# Mutating a nanobody against a transglycosylase SLT domain protein

The target was a transglycosylase SLT domain-containing protein from Candidatus Atribacteria bacterium RBG_16_35_8, possibly a single domain of the full protein. The site was a largely acidic surface formed by two helical segments and a neighbouring loop.

Target sequence: MIFNYLQDNYPLEELPLELWEHLYPAYFEDMIREYALKYEIDPLLALAMIREESRFNAWNESVAGARGLMQIIFSTGEWIAQKLNFEDFNDEMLFSPEVNINLGCWYINYLKERFSNDLILIISGYNAGPGTTSKWLEQYDRSDLDNFVENIPYSETREHIKKVIKSYQMYKRLAQVLSKG

The binder was a nanobody of 124 residues, numbered here sequentially along the chain rather than by an antibody scheme.

Starting nanobody: QVQLQESGGGLVQAGGSLRLSCAASGRTFSRLTMGWFRQAPGKEREFVAAVSRSGLIRYYADSVKGRFTISRDNAKNTVFLQMNSLKPEDTAVYYCAGSKLFAVEYTPSKYDYWGKGTQVTVSS

A model of the two together, with the target as the first chain:
């Protein structure tokens, strides 16, 4: 709570590294990086998605039944597991960071290919589903992505996109700070 | 340093069963993805099965699906290959391998540690 106030009212690049690591943690970083690179997605995007989906709580479960670090519902997990030839998959495995990150990173790449690497559409597809996102594209002018986001009918999806993009930009800034160290 | 030692090989009649074990030395076994590979005379080393660090993600070569089961016991630093319904074409030297990667991998080049191998011979 105090750190959220500091984040809002203080230049973030001036914060001590320990405060950066508290606000933008990188739990499971090696595992996330490996799976992200295996499935050809940006590891910092995967970190941002995990931060916003579960705050790194591997035991998180939503009222809709989304489970684990990347908040995967069983039907989606089962579909991905079939694509991966992941035999004996069951819904309790979604609480495993190993399983959840594997499935989630594959899914981000699936969305990346479907939406031509468009970040907003990838996040929208993740949150609301790729079919729903495609339907919205038919109805709204995609040439102005800010306007597209503001016309998404689901407020949850609009806010989620904005939060993920912010976290992604903050992780990119942190990576730049660490590389200058 | 991780050292791997296979055991449980031998001669068995077609249709029989064998259980291979691979004991690992050192405290890093739980941080390794583990695999079994095999090599018949005159052939390249081929993938048989692999298991993730947690034991939850398991993959098998098509030629052994339904007949072989990979498992691991991290408390005992051991990985197992239960081989049922053995065929003469399963005859090979079987190698245990460990990888520092989290993901389960199919190619030998992705594995960092190798056992010396154990002979499995399936007679008709």
């Amino acid at each position: 709570m105090i750190f959220n106030y500091l984040q809002d009212n203080y230049p973030l690049e001036e914060l001590p590294l320990e405060l950066w690591e508290h606000l933008y943690p990188a739990y499971f970083e090696d595992m996330i990086r490996e799976y992200a690179l295996k499935y050809e997605i940006d590891p910092l995007l995967a970190l941002a998605m995990i931060r916003e989906e579960s705050r790194f709580n591997a035991w998180n479960e939503s009222v809709a039944g989304a489970r684990g670090l990347m908040q995967i519902i069983f039907s989606t997990g089962e579909w991905i597991a079939q694509k991966l030839n992941f035999e004996d998959f069951n819904d309790e495995m979604l609480f495993s960071p190993e399983v959840n990150i594997n499935l989630g990173c594959w899914y981000i790449n699936y969305l990346k290919e479907r939406f031509s690497n468009d970040l907003i559409l990838i996040i929208s597809g993740y949150n609301a589903g790729p079919g729903t996102t495609s339907k919205w594209l038919e109805q709204y002018d995609r040439s102005d992505l800010d306007n597209f986001v503001e016309n998404i009918p689901y407020s949850e999806t609009r806010e989620h996109i904005k939060k993920v993009i912010k976290s992604y930009q903050m992780y990119k800034r942190l990576a730049q700070v660490l590389s200058k160290g | 340093q991780v050292q791997l030692q296979e055991s449980g090989g031998g001669l068995v009649q077609a249709g029989g069963s064998l259980r291979l074990s691979c004991a690992a030395s050192g405290r890093t076994f739980s941080r390794l993805t583990m695999g079994w590979f095999r090599q018949a005379p005159g052939k390249e080393r081929e993938f048989v099965a692999a298991v993730s660090r947690s034991g939850l993600i398991r993959y098998y070569a098509d030629s052994v699906k339904g007949r072989f089961t990979i498992s691991r016991d991290n408390a005992k630093n051991t990985v197992f290959l239960q081989m049922n319904s053995l065929k003469p074409e399963d005859t090979a030297v079987y190698y245990c391998a460990g990888s520092k990667l989290f993901a389960v991998e199919y190619t030998p080049s992705k594995y960092d540690y190798w056992g010396k191998g154990t002979q499995v011979t399936v007679s008709s």

In the starting design, CDR3 lay along the target helix that runs from D30 to K38. CDR2 covered target E98 and V99 and reached the target loop from N85 to D88. All structures and binding effects described here were model predictions, and none was measured in an experiment. Each round mutated the running best, which at first was the starting design. Below, residue names belong to the nanobody unless marked as the target's.

1. The first round made S54→T in CDR2, where serine hydrogen-bonded to target E98 through both its backbone and its hydroxyl. Under this mutation, predicted affinity moved downward. The variant could not be placed on the target with confidence, so its contacts were unknown. Threonine keeps the hydroxyl but adds a methyl branch, which may have been awkward so close to the glutamate.

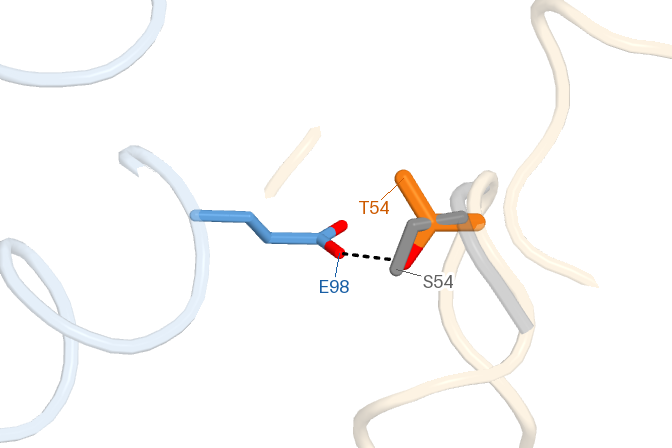
S54→T beside target E98, with the old side chain in gray, the new one in orange and the target in blue. These views use one predicted model apiece and draw its polar contacts as dashes; some don't hold up in repeat predictions, and the text doesn't count them.

2. This round combined S54→T with F102→L in CDR3. S54 bonded to target E98, while F102 rested on target D30, M31 and E34 and made a backbone hydrogen bond to the last of these. Relative to the running best, the pair was predicted to bind far worse. No reliable pose emerged. The drop was steeper than with threonine alone, suggesting that the smaller leucine added a cost of its own here.

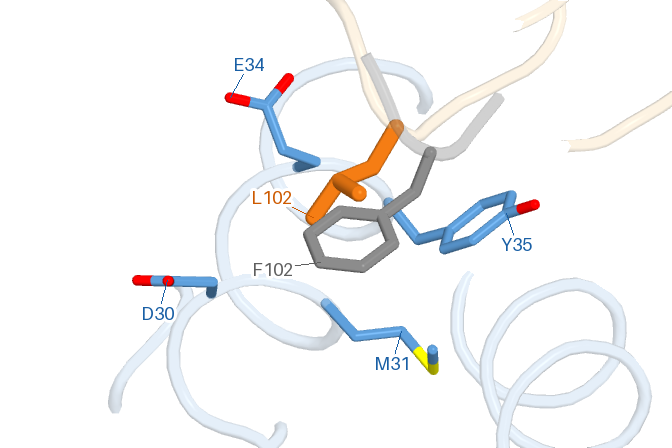
F102→L with target D30, M31, E34 and Y35.

3. R53→W replaced a CDR2 arginine whose backbone hydrogen-bonded to target E98. Predicted affinity for the variant went down sharply, and its position on the target was uncertain. A backbone bond does not require arginine, but a bulky, rigid indole could have disturbed the loop. Giving up a positive charge near an acidic surface may also have mattered.

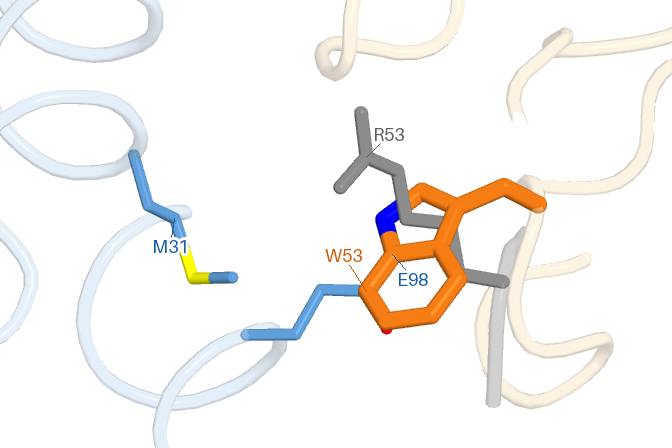
R53→W with target M31 and E98.

4. S54→R put a long, positively charged side chain in place of the serine bonded to target E98. In the model, this seemed to hurt binding badly, and no trustworthy complex was obtained. Arginine can pair with glutamate, but it needs room to do so. Together with the threonine result, this suggested that small size mattered more here than opposite charge.

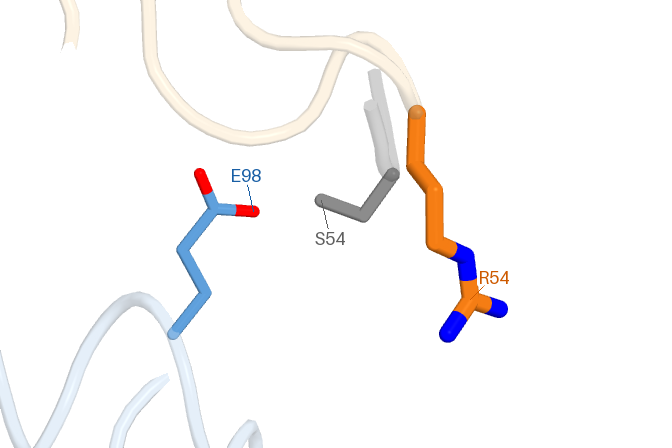
S54→R beside target E98.

5. L101→V and F102→Y changed neighbouring CDR3 residues. L101 leaned on target E34, and F102 covered target D30, M31 and E34. Set against the running best, the variant's predicted affinity came out far behind, with no dependable pose. Valine shortens the reach of one side chain and tyrosine adds a polar tip to the other, but their effects could not be separated.

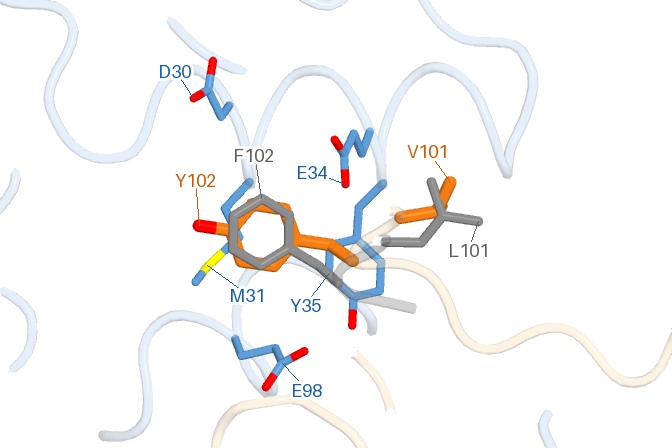
L101→V and F102→Y with target D30, M31, E34, Y35 and E98.

6. F102→S exchanged the ring lying on target D30, M31 and E34 for a small polar group. Per the model, this probably impaired recognition of the target severely. The binding geometry was left unresolved. Serine offers almost no nonpolar surface, so it likely could not cover the methionine and the carbon stems of the acidic residues around it.

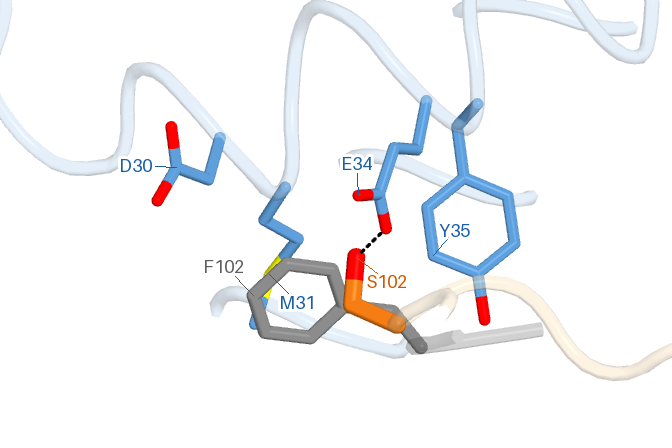
F102→S with target D30, M31, E34 and Y35.

7. R31→D in CDR1 was paired with F102→L. R31 had no stable contact with the target, whereas F102 sat against target D30, M31 and E34. Under these mutations, computed affinity moved downward, and the model did not settle on a pose. Reduced packing by leucine was one possible cause, although this round alone could not distinguish it from the charge reversal.

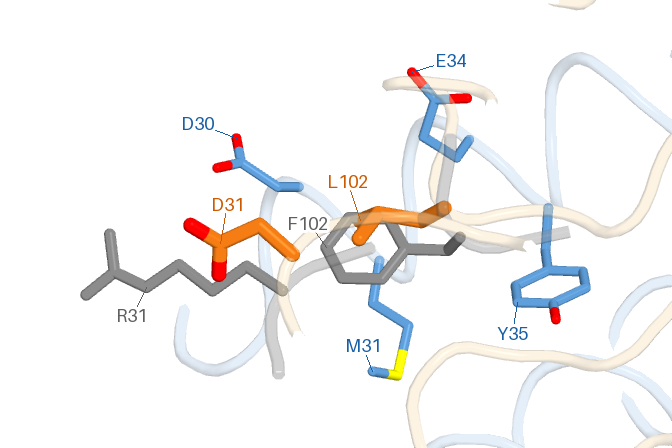
R31→D and F102→L with target D30, M31, E34 and Y35.

8. L101→Y and A103→E enlarged the residues on either side of F102. L101 touched target E34, while A103 made a backbone hydrogen bond to that glutamate and nestled against target Y35 and K38. Relative to the running best, the variant was expected to bind far worse. Its placement was unreliable. A glutamate might have paired with target K38, but it also brought negative charge close to target E34, and either larger side chain could have crowded the helix.

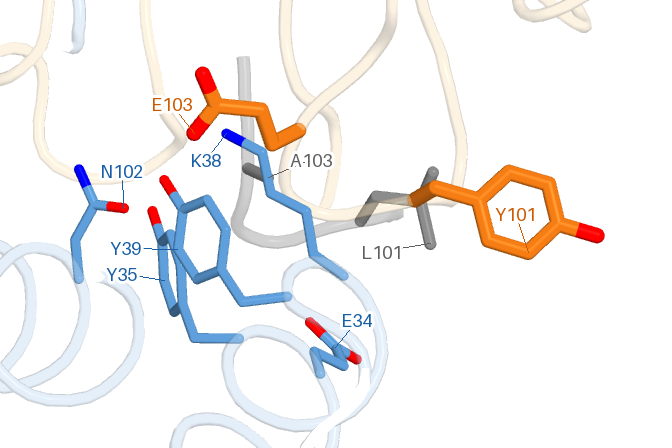
L101→Y and A103→E with target E34, Y35, K38, Y39 and N102.

9. S52→I and L101→F altered both CDR2 and CDR3. S52 hydrogen-bonded to target E98, and L101 lay against target E34. Predicted affinity for the variant went down steeply, and no convincing pose was found. Isoleucine has no hydroxyl to offer the glutamate, which was a plausible cost, but the phenylalanine may have contributed as well.

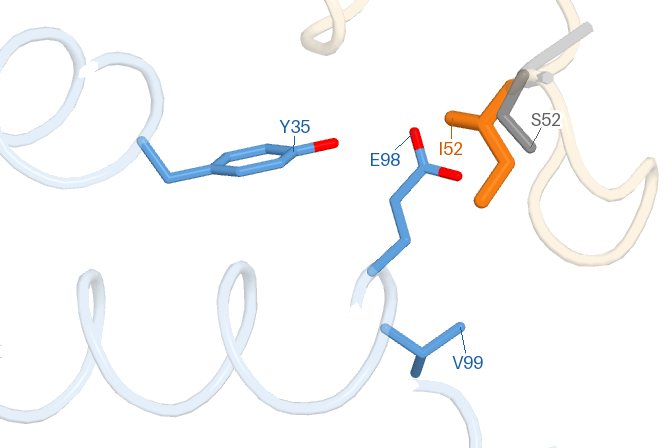
S52→I with target Y35, E98 and V99.

10. R31→D was made by itself, reversing the charge of a CDR1 residue that had no lasting contact with the target. In the model, it seemed to help binding, and the variant became the running best. D31 also stayed clear of the target, so direct contacts did not explain the gain. An indirect effect on loop shape was possible. The result also pointed to leucine as the liability in round 7.

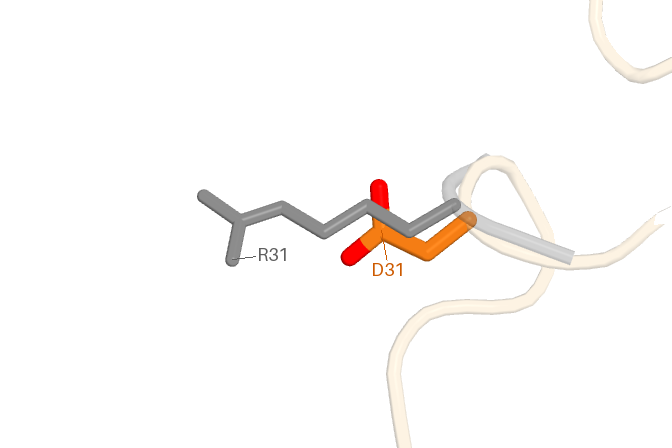
R31→D, with no target residue near enough to be drawn.

11. Y59→V shrank a CDR2 residue that, in the running best, packed against target N85 and F86. The variant's predicted affinity came out far ahead, and V59 was carried forward alongside D31. Valine only grazed target L84, N85 and F86, but its neighbours gained contacts. R58 formed a backbone-to-backbone hydrogen bond with target E87, framework Y60 packed on that same residue, and K65 hydrogen-bonded to target N85. Meanwhile, R53 lost its backbone bond to target E98. Removing the large ring probably let this edge of the nanobody settle closer to the target loop.

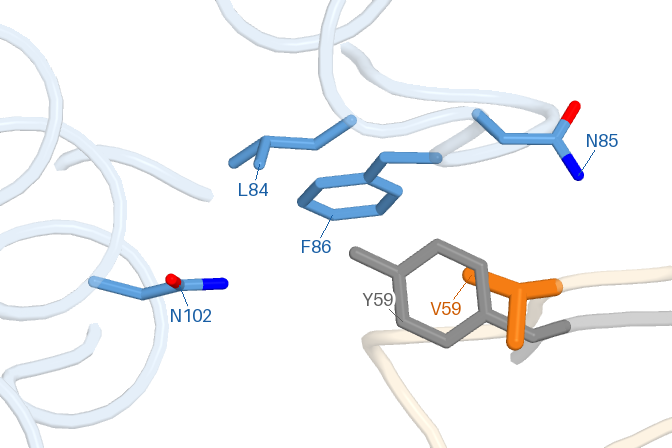
Y59→V with target L84, N85, F86 and N102.

12. F102→L was tried alone on the updated running best, where the ring touched target D30, M31, E34 and Y35 and the backbone bonded to target E34. Per the model, the mutation probably impaired recognition. Leucine kept the backbone bond but packed only on target M31 and E34. L101 lost its packing on target E34, A103 its backbone bond to that residue, and S54 its backbone bond to target E98. In exchange, V59 packed on target F86, Y60 bonded backbone to backbone with target N85, and the V104 backbone bonded to target K38. In this setting, the looser hold on the helix apparently outweighed those gains.

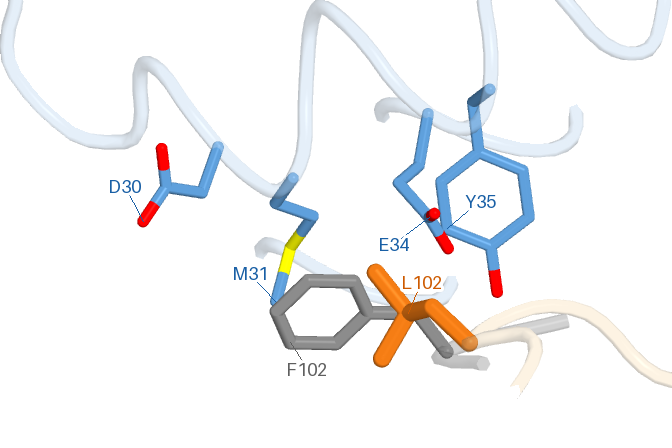
F102→L with target D30, M31, E34 and Y35.

13. S54→T was revisited on the design carrying D31 and V59, where serine still bonded to target E98 through backbone and side chain. Under this mutation, modelled affinity moved far downward. Threonine kept a side-chain hydrogen bond and pressed against the glutamate, but the backbone bond disappeared. As in round 1, the extra methyl seemed a poor fit, even though the hydroxyl could still find its partner.

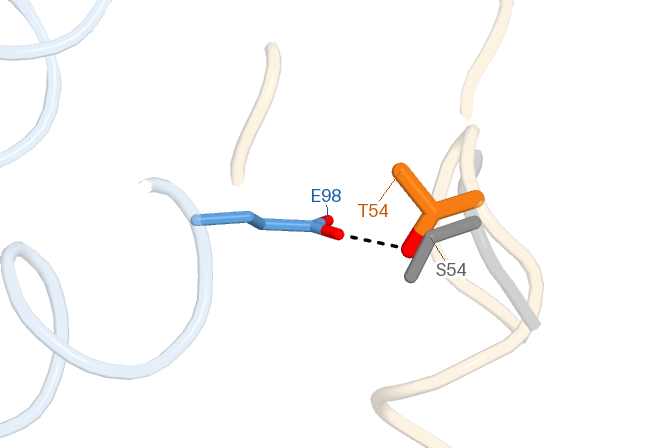
S54→T beside target E98.

14. S54→T and F102→L were combined on the same running best, replacing the serine at target E98 and the ring over target D30, M31, E34 and Y35. The pair was predicted to bind far worse. T54 retained only its side-chain bond. L102 kept its backbone bond and most of the packing but no longer reached target D30, and A103 lost its backbone bond to target E34. The contacts gained by V59, Y60 and V104 in round 12 reappeared. Each mutation had been unfavourable alone on this design, and neither appeared to compensate for the other.

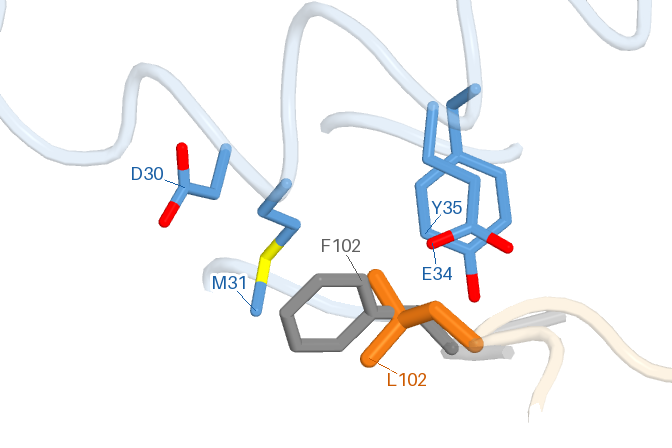
F102→L with target D30, M31, E34 and Y35.

15. V59→Y restored the original tyrosine and was paired with F102→S. V59 lightly brushed target L84, N85 and F86, while F102 spanned target D30, M31, E34 and Y35. Predicted affinity went down heavily, and the complex could not be modelled with confidence. Both mutations probably contributed, since one undid the gain of round 11 and the other repeated the loss of nonpolar surface in round 6.

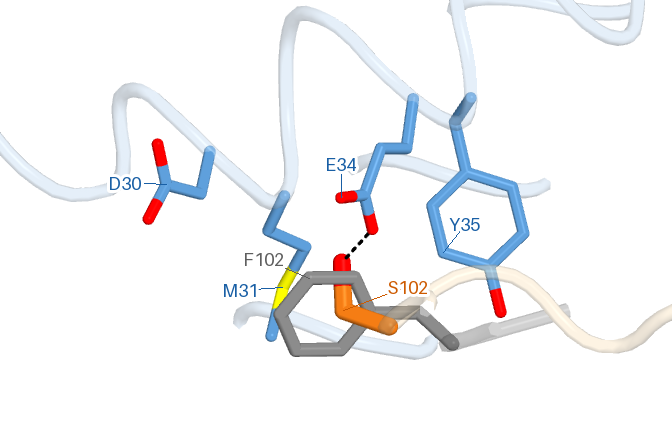
F102→S with target D30, M31, E34 and Y35.

16. R58→D reversed the charge of a CDR2 residue that formed a salt bridge with target D88 and a backbone-to-backbone hydrogen bond with target E87. In the model, this seemed to hurt binding greatly, and no credible pose resulted. Aspartate could not preserve the salt bridge and would probably have been repelled by both acidic residues.

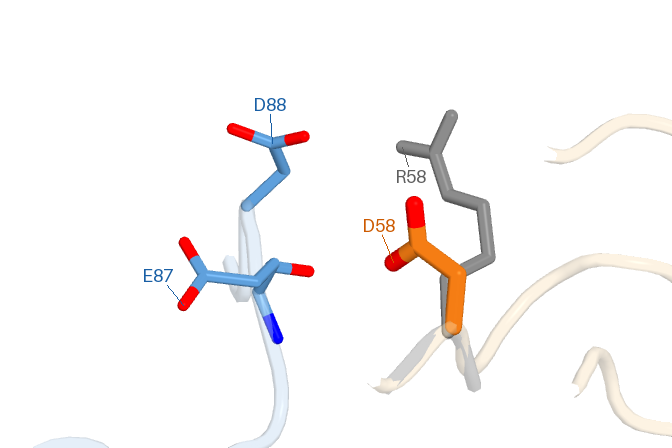
R58→D near target E87 and D88, with the variant laid onto the earlier design's pose.

17. T33→N in CDR1 was paired with F102→L. T33 had no persistent target contact, while F102 packed on target D30, M31, E34 and Y35 and bonded to target E34 through its backbone. Set against the running best, the variant's predicted affinity came out ahead, and both mutations were kept. N33 made no stable contact either, but L102 packed on target D30, M31 and E34 and preserved the backbone bond. V59 packed on target F86, and both the Y60 backbone and D62 hydrogen-bonded to target N85. S54 lost its backbone bond to target E98, K65 its salt bridge with target E87, and A103 its packing on target K38. Leucine alone had been unfavourable on the same design in round 12, so asparagine appeared to make the difference, perhaps by adjusting how the loops sat together. It was never tried without leucine.

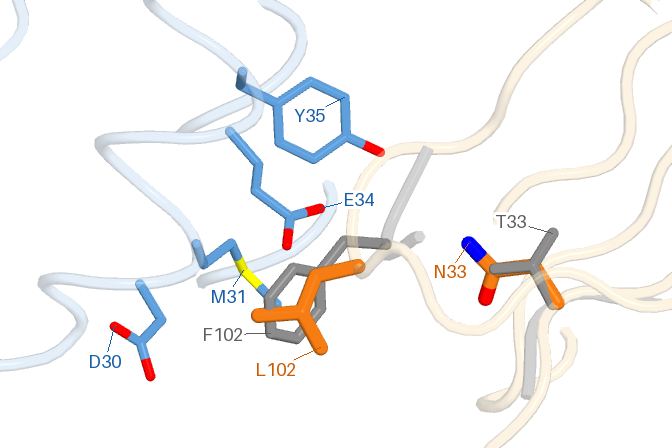
T33→N and F102→L with target D30, M31, E34 and Y35.

The best design overall came from round 17 and carried R31→D, T33→N, Y59→V and F102→L. It was predicted to bind far better than the starting nanobody, and its interface was modelled with confidence.

Final nanobody: QVQLQESGGGLVQAGGSLRLSCAASGRTFSDLNMGWFRQAPGKEREFVAAVSRSGLIRVYADSVKGRFTISRDNAKNTVFLQMNSLKPEDTAVYYCAGSKLLAVEYTPSKYDYWGKGTQVTVSS

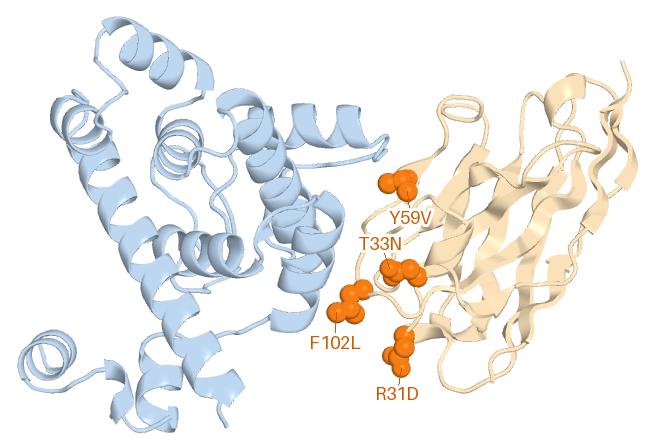
The whole final complex, with the target in pale blue, the nanobody in pale orange and the side chains that differ from the start as orange spheres.

## What the predictions favoured

Around target E98, the predictions favoured small hydrogen-bonding side chains, S52 and S54, with nonpolar L56 and I57 covering target V99 nearby. Threonine and arginine at position 54 both lowered predicted affinity, as did tryptophan at 53.

At the target loop, they favoured a positive R58 facing target D88 and a compact valine at 59 in place of tyrosine. That arrangement appeared to let the nanobody backbone and the framework residues Y60, D62 and K65 engage target N85 and E87. A negative charge at 58 was strongly disfavoured.

Along the target helix, they favoured a sizeable nonpolar residue at 102 over target M31 and E34, and serine there fared badly. Phenylalanine was preferred until N33 accompanied leucine. L101 and the small A103 flanked this position, while E105 formed a salt bridge with target K38. Replacements at 101 and 103 appeared only in unfavourable pairs, so their individual costs remained uncertain.

Away from the contact surface, the predictions favoured D31 and, together with L102, N33. Overall, they favoured keeping the direct polar partners, avoiding extra bulk at close contacts, and judging each side chain in the context of the rest of the nanobody.